# Shaping a minibinder for a DUF5082 protein

The target is a DUF5082 domain-containing protein, or possibly one domain of it. The site is a helical surface where hydrophobic side chains lie among polar and charged ones, and the binder is a 65-residue miniprotein with two helices.

Target sequence: MADIDYALIRRKQNQKYNYQSSKSSKQRKYNENAAKLKRLYKVKSTLQAQKGNANSRHKGIKSYAESSSYSYNWTGNKADRTKNNIRNRIVSSYSTFVKQIDNHLDALCDEITRLENENKRLNGDIFYLGSLINSLTNEIEKLFN

Starting binder: MVKFVKKSAEKIKPNLRELLEDIAELIRSPSDDSDSEYLAFIFKELKEIFEKLEELFKEIKEISS

This is the structural model for those sequences.
């Protein structure tokens, strides 16, 4: 009857425990990221809706300013010139506002992609660690028999 | 890039204030009634968008912490 190598079994049990600990840590990070992503998807959807609303109003304000500028070009008086300058500033400022929303949306999408890619890697790591744990479980069983 | 999202938010608020002030100035200028009505509608709509954006920026800040 072959002697049981208890020192080897203990080393493999410690290795298995370390893999289990690593897997648990990666699962917690995965769950943390998944919770953030759920909230970020809702923020993205709402921000996209606000961008759409702002775009529609920018088009309306631009059309309003163009119509008012045509009237100004025929009259040319000082009060009309001042109002036309304000309208043009409003159109320009609104365009800048829409662009800023779009830039913010792009940054948000980059963060979402970063978290999605991290969770893809974590999922692969969790699967791989599971395979190592199963292999060590079988090795330890064989060493008792 | 949470830092970039925060920096972008800081630019929107002052630019939106300037835009609202310009619209308010135009409303106060002598003009026909159709201009005032349309500009008041635009002013109200921008305020609603601003309030929604502030809620979103607060949510992003909380998610990032």

All structures and binding effects here are computed, not measured. Each variant is built on the current lead, initially the starting binder, and compared with it. Changes always refer to binder residues.

## Val5 to Leu, Pro30 to Ala

In the first helix, Val5 rests against target His104 and Ala107. The backbone of loop residue Pro30 hydrogen-bonds to target Lys83. What do Leu and Ala bring?

Prediction: The pair is computed to be favorable and becomes the current lead. Leu5 also reaches target Leu108, though its backbone bond to His104 is lost, and binder Ser29 takes over the bond to Lys83. The longer side chain may cover more hydrophobic surface.

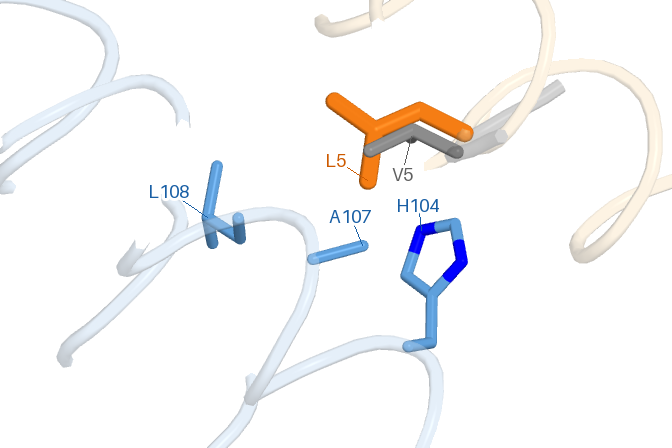
Val5 to Leu beside target His104, Ala107 and Leu108, with the old side chain gray, the new one orange and target residues blue. Dashes in these pictures mark polar contacts in a single prediction; a bond that most other predictions lack is treated as absent in the text.

## Asn15 to Tyr, Lys52 to Thr, Leu56 to Val, Ile63 to Asp

Asn15 hydrogen-bonds to target Gln100. In the second helix, Lys52 touches target Thr46 and Gln50, Leu56 meets Val43, Thr46 and Leu47, and Ile63 covers Lys36, Arg39 and Leu40. How does this set fare?

Prediction: It strongly underperforms in silico, with no reliable placement on the target. Shortening Leu56 and charging position 63 could both weaken hydrophobic packing.

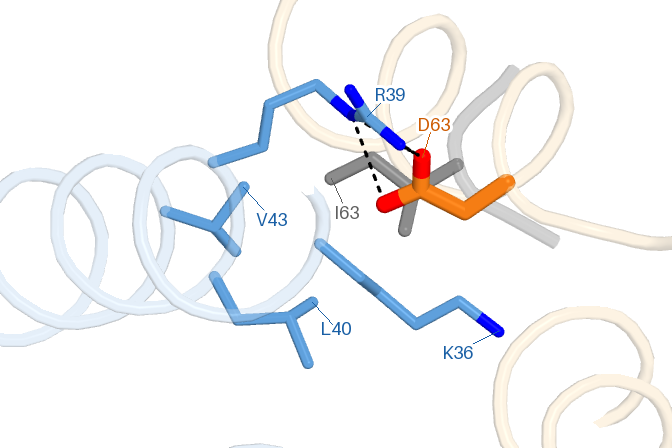
Ile63 to Asp near target Lys36, Arg39, Leu40 and Val43.

## Asn15 to Ala, Ser31 to Thr, Ser34 to Glu

Asn15 bonds to target Gln100, Ser31 grazes target Lys83, and Ser34 has no steady partner. What follows when all three change?

Prediction: The variant is predicted to improve binding greatly and becomes the current lead. Ala15 sits against target Phe97, Thr31 meets Lys78, and Glu34 brushes Tyr64. Binder Ile12 also gains target Ile101. Small, helix-favoring Ala may let the first helix settle closer, though its share of the gain is unknown.

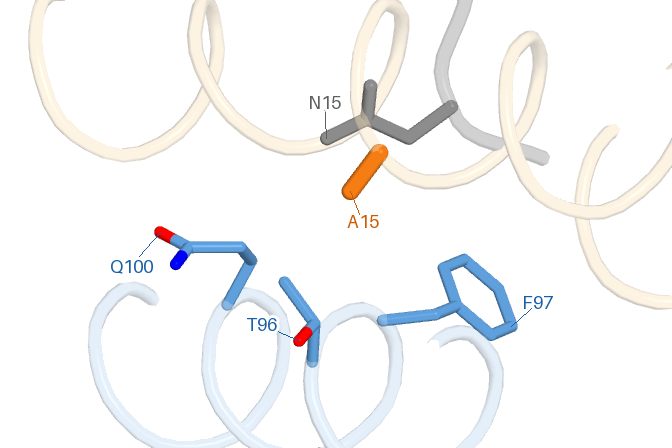
Asn15 to Ala beside target Thr96, Phe97 and Gln100.

## Phe4 to Glu, Asp35 to Asn

Phe4 leans on target Ala107. Asp35, early in the second helix, hydrogen-bonds to target Tyr64 and touches Thr82 and Lys83. Do the ring and the charge matter?

Prediction: The pair is predicted to be neutral, and the current lead stays. Glu4 hardly reaches Ala107, while Asn35 keeps the Tyr64 bond, suggesting that neither feature is essential.

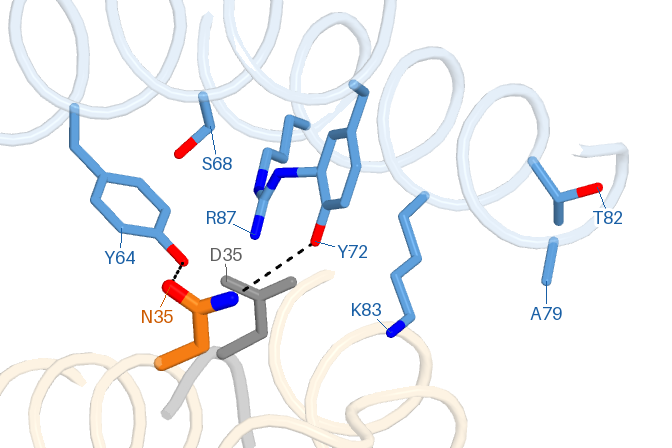
Asp35 to Asn near target Tyr64, Thr82 and Lys83.

## Phe41 to His, Leu46 to Met, Glu62 to Met

Phe41 lies against target Arg57, Leu46 contacts target Tyr94 and Phe97, and Glu62 forms a salt bridge with target Arg39. What is the effect of replacing them?

Prediction: These changes are predicted to destabilize the complex substantially. His41 has no steady contact, Met46 shifts to Arg57, and Met62 cannot form the bridge. Leaving the two target aromatics may be especially costly.

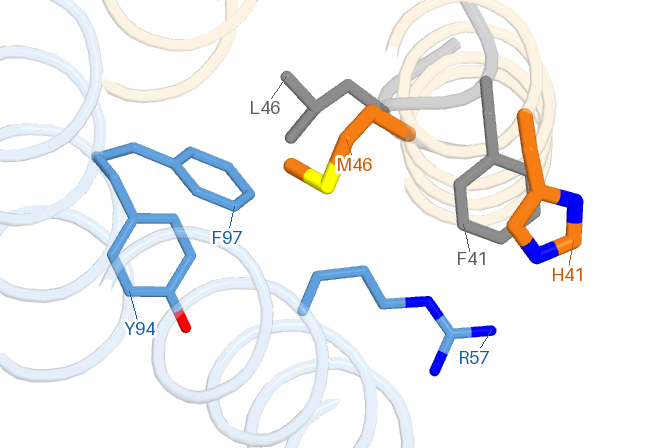
Leu46 to Met and Phe41 to His with target Arg57, Tyr94 and Phe97.

## Ile12 to Ser, Ile49 to Thr, Leu56 to Ala, Glu59 to Ser

Ile12 nestles among target Phe97, Gln100, Ile101 and His104, and Ile49 meets target Asn53 and Ala54. Leu56 covers the target's Val43 patch, while Glu59 pairs with its Arg39. How do smaller residues perform?

Prediction: The set is computed to be highly unfavorable, and no dependable complex emerges. It probably strips too much nonpolar surface from both helices.

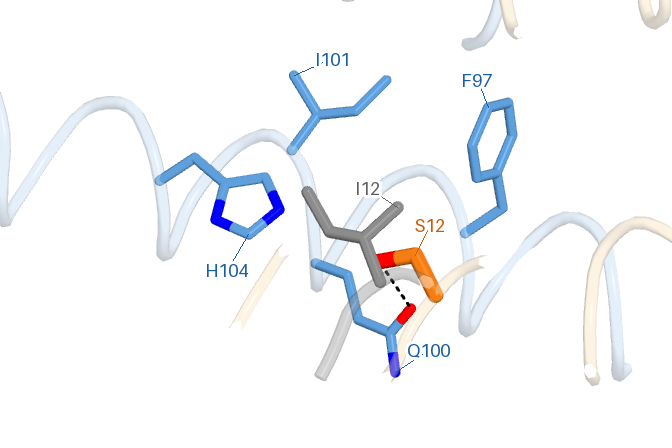
Ile12 to Ser among target Phe97, Gln100, Ile101 and His104.

## Ser8 to Asn, Glu34 to Ile, Asp35 to Glu

Ser8 hydrogen-bonds to target His104. Glu34 skims target Tyr64, and Asp35 bonds to it. What comes of these three changes?

Prediction: They are predicted to impair binding severely. Asn8 loses the hydrogen bond and Ile34 finds no partner, although Glu35 keeps Tyr64 and adds a salt bridge to target Arg87. Binder Asp22 also loses its bond to target Ser93, so the lost polar contacts may outweigh the new one.

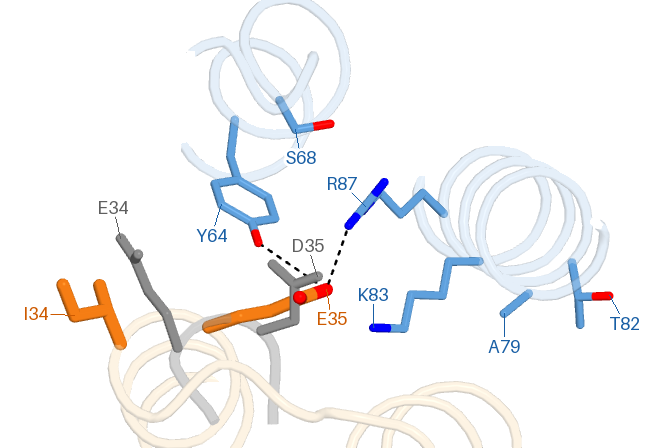
Asp35 to Glu and Glu34 to Ile near target Tyr64, Lys83 and Arg87.

## Met1 to Gly, Ile12 to Thr, Phe41 to Gln, Ile49 to Asp

Met1 touches target Arg114, and Ile12 sits by target Phe97 and Ile101. Phe41 meets target Arg57, and Ile49 meets Asn53 and Ala54. What does a more polar face do?

Prediction: It underperforms by a wide margin in silico. Thr12 retains only Gln100, and Gly1 and Gln41 contribute little contact. Asp49 gains a salt bridge to Arg57, which apparently cannot make up for the lost packing.

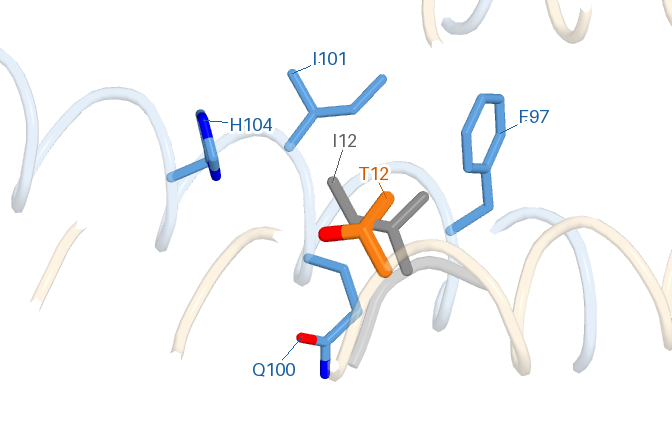
Ile12 to Thr among target Phe97, Gln100, Ile101 and His104.

## Met1 to Gly, Val2 to Lys, Asp22 to Leu, Ser29 to Lys

Met1 touches target Arg114, while Val2 and Ser29 graze target Glu111 and Thr82, respectively. Asp22 pairs with target Arg89, bonds to Ser93 and contacts Ile90. How does this combination compare?

Prediction: The combination is predicted to be deleterious. Gly1 and Lys2 only skim Glu111, and Lys29 reaches target Trp74. Leu22 still touches Arg89 and Ile90 but makes neither polar bond, a plausible cause of the decline.

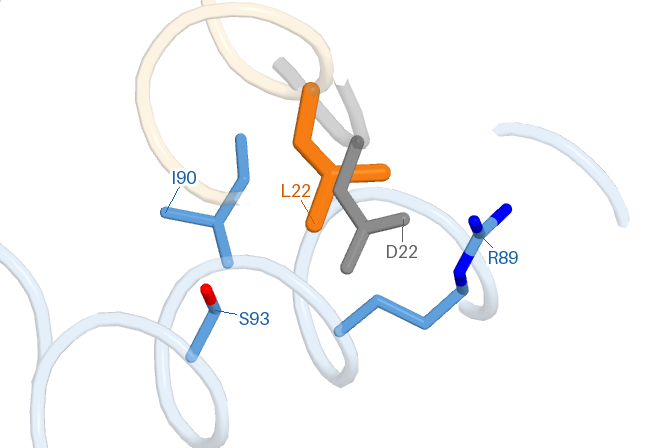
Asp22 to Leu beside target Arg89, Ile90 and Ser93.

## Ile12 to Thr, Tyr38 to Phe

Ile12 occupies the target's Phe97 patch. Tyr38 lies against target Ile61 and Tyr64 and hydrogen-bonds to the backbone of Gly60 and Ile61. What happens when one position gains a hydroxyl and the other loses one?

Prediction: A large destabilization of the complex is predicted. Thr12 loses Phe97 and Ile101, while Phe38 keeps its packing without the hydrogen bonds. Either loss could be responsible.

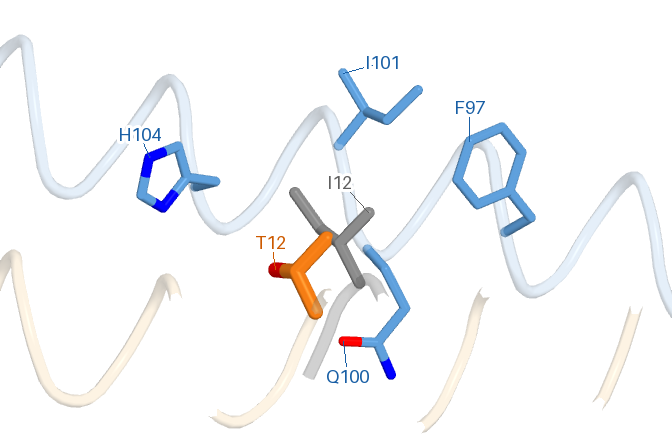
Ile12 to Thr beside target Phe97, Gln100, Ile101 and His104.

## Ile49 to Asp, Glu59 to Lys

Ile49 contacts target Asn53 and Ala54. Glu59 pairs with target Arg39 and touches Val43. How does the target respond to the new charges?

Prediction: Both together are computed to be strongly unfavorable. Asp49 again bridges to target Arg57, but binder Phe41 loses its contact there. Lys59 gives up the Arg39 bridge and may be repelled by that positive charge.

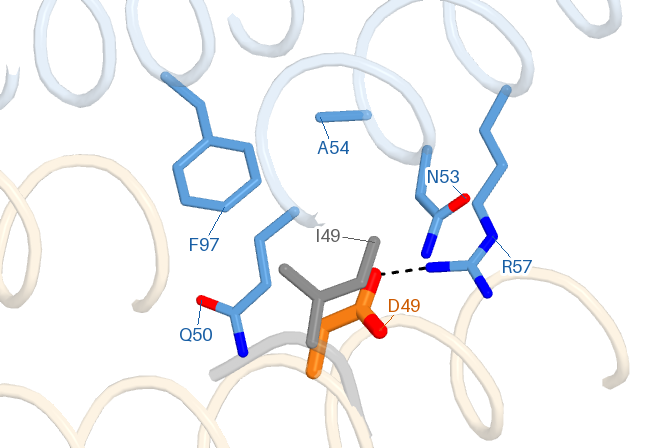
Ile49 to Asp near target Asn53, Ala54 and Arg57.

## Asp35 to Met, Ile42 to Gly

Asp35 bonds to target Tyr64, and Ile42 only brushes target Tyr94. What do Met and Gly do in the second helix?

Prediction: They are predicted to impair binding markedly. Met35 touches target Tyr64, Trp74 and Ile86 but loses the hydrogen bond. Gly42 makes little contact and may weaken the binder's own helix and core.

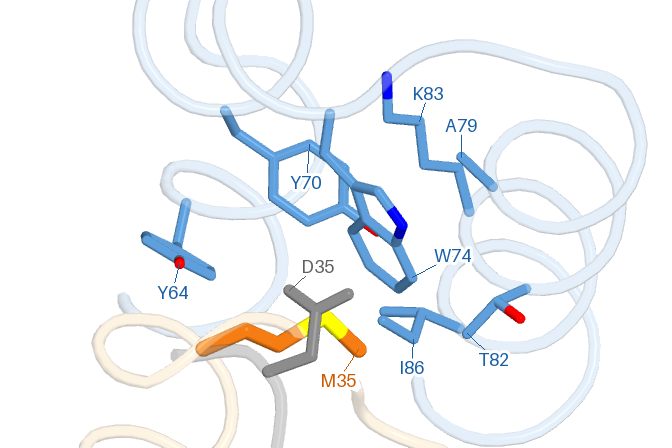
Asp35 to Met near target Tyr64, Trp74 and Ile86.

## Glu59 to Gln, Ile63 to Asp

Both residues meet target Arg39, Glu59 through a salt bridge and Ile63 through packing that extends to Lys36 and Leu40. Can the negative charge move one helical turn?

Prediction: The move is predicted to be highly deleterious, leaving the binding mode unresolved. Gln cannot form the bridge, and Asp is probably a poor neighbor for Leu40.

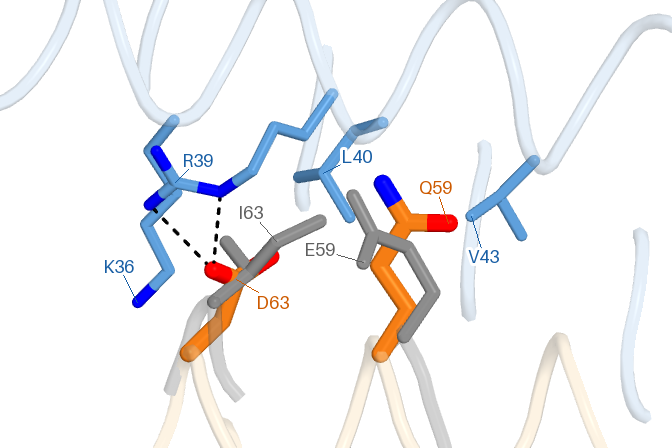
Ile63 to Asp and Glu59 to Gln with target Lys36, Arg39, Leu40 and Val43.

## Ser8 to Thr, Leu26 to Glu, Glu45 to Asp, Ser64 to Leu

Ser8 bonds to target His104, and Leu26 touches target Asn85, Ile86 and Ile90. Glu45 pairs with target Arg57, while Ser64 has no steady contact. What is the net effect?

Prediction: This variant outperforms in silico and becomes the current lead. Thr8 keeps the His104 bond and adds target Asn103, Glu26 hydrogen-bonds to Asn85, Asp45 retains the bridge, and Leu64 reaches target Glu111. Adding contacts while preserving polar bonds may explain the gain.

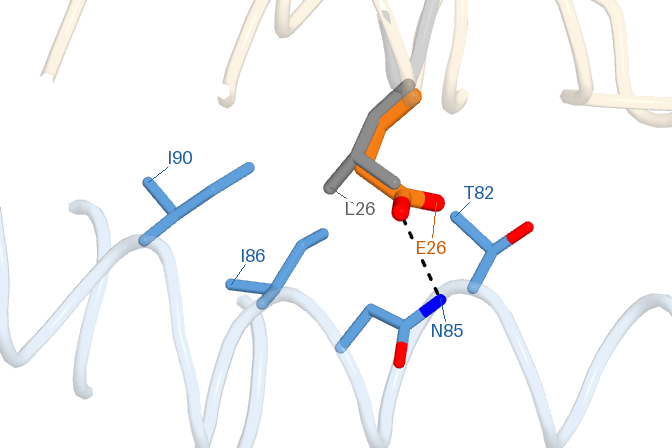
Leu26 to Glu beside target Thr82, Asn85, Ile86 and Ile90.

## Met1 to Gly, Asp35 to Asn, Leu53 to Ile

Met1 now lacks a steady partner. Asp35 bonds to target Tyr64 and pairs with Lys83, and Leu53 touches target Gln50 and Ile101. How do these changes register?

Prediction: Binding is predicted to be essentially unchanged, so the current lead stands. Gly1 grazes target Glu111, and Asn35 touches Tyr64 without either polar bond. Ile53 adds target Leu47, perhaps compensating.

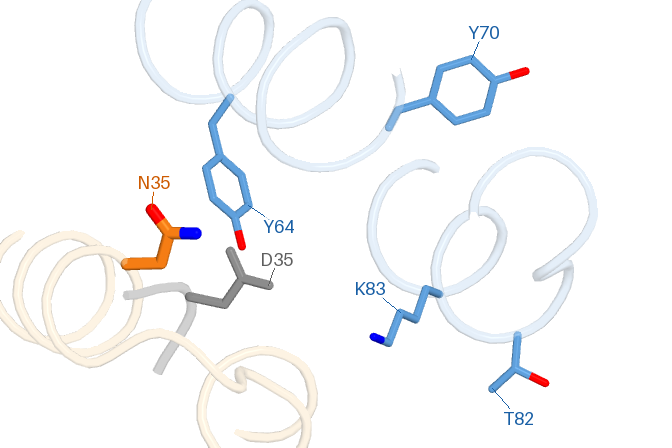
Asp35 to Asn with target Tyr64, Thr82 and Lys83.

## Val2 to His, Ile60 to Leu, Ile63 to Tyr

Val2 skims target Glu111, Ile60 contacts target Val43 and Leu108, and Ile63 covers target Lys36, Arg39 and Leu40. How do the new shapes fit?

Prediction: The trio is computed to be very unfavorable and yields no trustworthy arrangement. Tyr63 may be too bulky, though the other changes could contribute.

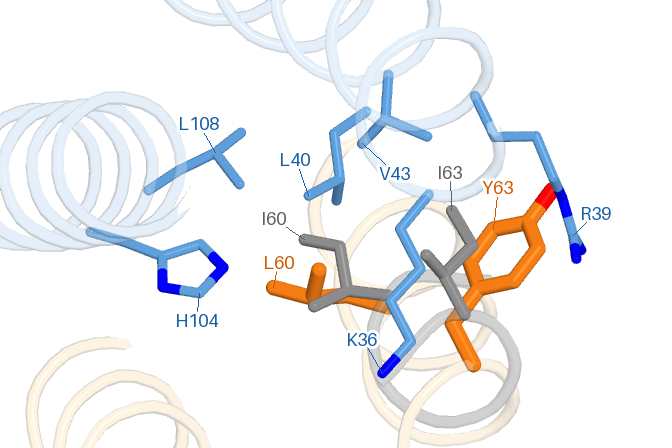
Ile63 to Tyr and Ile60 to Leu, laid onto the earlier design's pose, near target Arg39, Leu40, Val43 and Leu108.

## Asp35 to Asn, Ile60 to Thr

Asp35 engages target Tyr64, Thr82 and Lys83, and Ile60 lies against target Val43 and Leu108. What do Asn and Thr make of these sites?

Prediction: The changes are predicted to be neutral and are not carried forward. Asn35 keeps the Tyr64 bond but not the Lys83 bridge. Thr60 makes only faint contacts, suggesting some tolerance here.

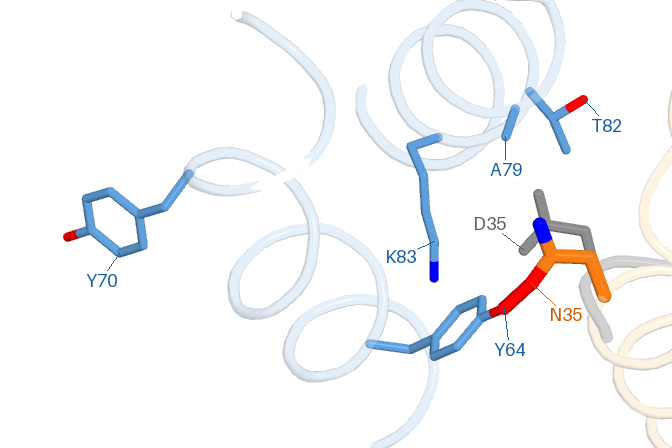
Asp35 to Asn beside target Tyr64, Thr82 and Lys83.

## What this target wants from a binder

The best design carries Val5 to Leu, Ser8 to Thr, Asn15 to Ala, Leu26 to Glu, Pro30 to Ala, Ser31 to Thr, Ser34 to Glu, Glu45 to Asp and Ser64 to Leu. It far outperforms the start in silico, with a confidently modelled interface.

Final binder: MVKFLKKTAEKIKPALRELLEDIAEEIRSATDDEDSEYLAFIFKDLKEIFEKLEELFKEIKEILS

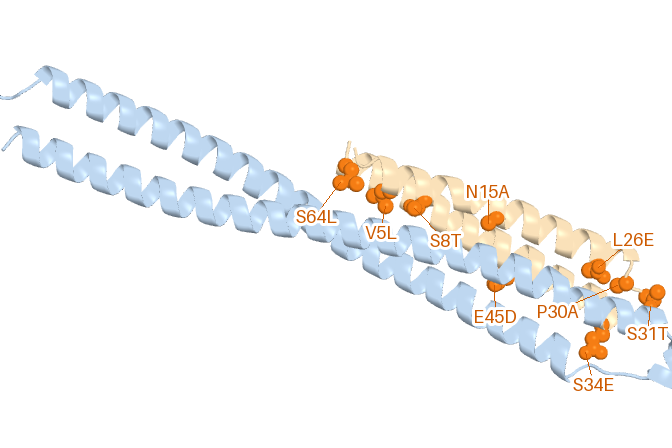
The final complex, with the target pale blue, the binder pale orange and side chains that differ from the start as orange spheres.

No change was tested alone, so these lessons are inferences. The predictions favor aliphatic binder residues along the site: Leu5 by target Leu108; Ile12, small Ala15 and Leu46 around target Phe97; Ile49 by target Ala54; Leu56 by target Val43; and Ile63 by target Leu40. Aromatic Phe41 appears to suit target Arg57.

Around this packing, they favor polar partners: Ser or Thr at binder position 8 for target His104, Asp22 for target Ser93, Tyr38 for the target backbone, Asp or Asn at 35 for target Tyr64, and acids at 45 and 59 for target Arg57 and Arg39. Binder positions 1, 4, 53 and 60 tolerate some change.

The predictions argue against polar replacements at binder positions 12, 49 and 63, a shorter side chain at 56, losing the acid at 59, and Gly within the second helix. They favor keeping hydrophobic packing over trading it for a new salt bridge.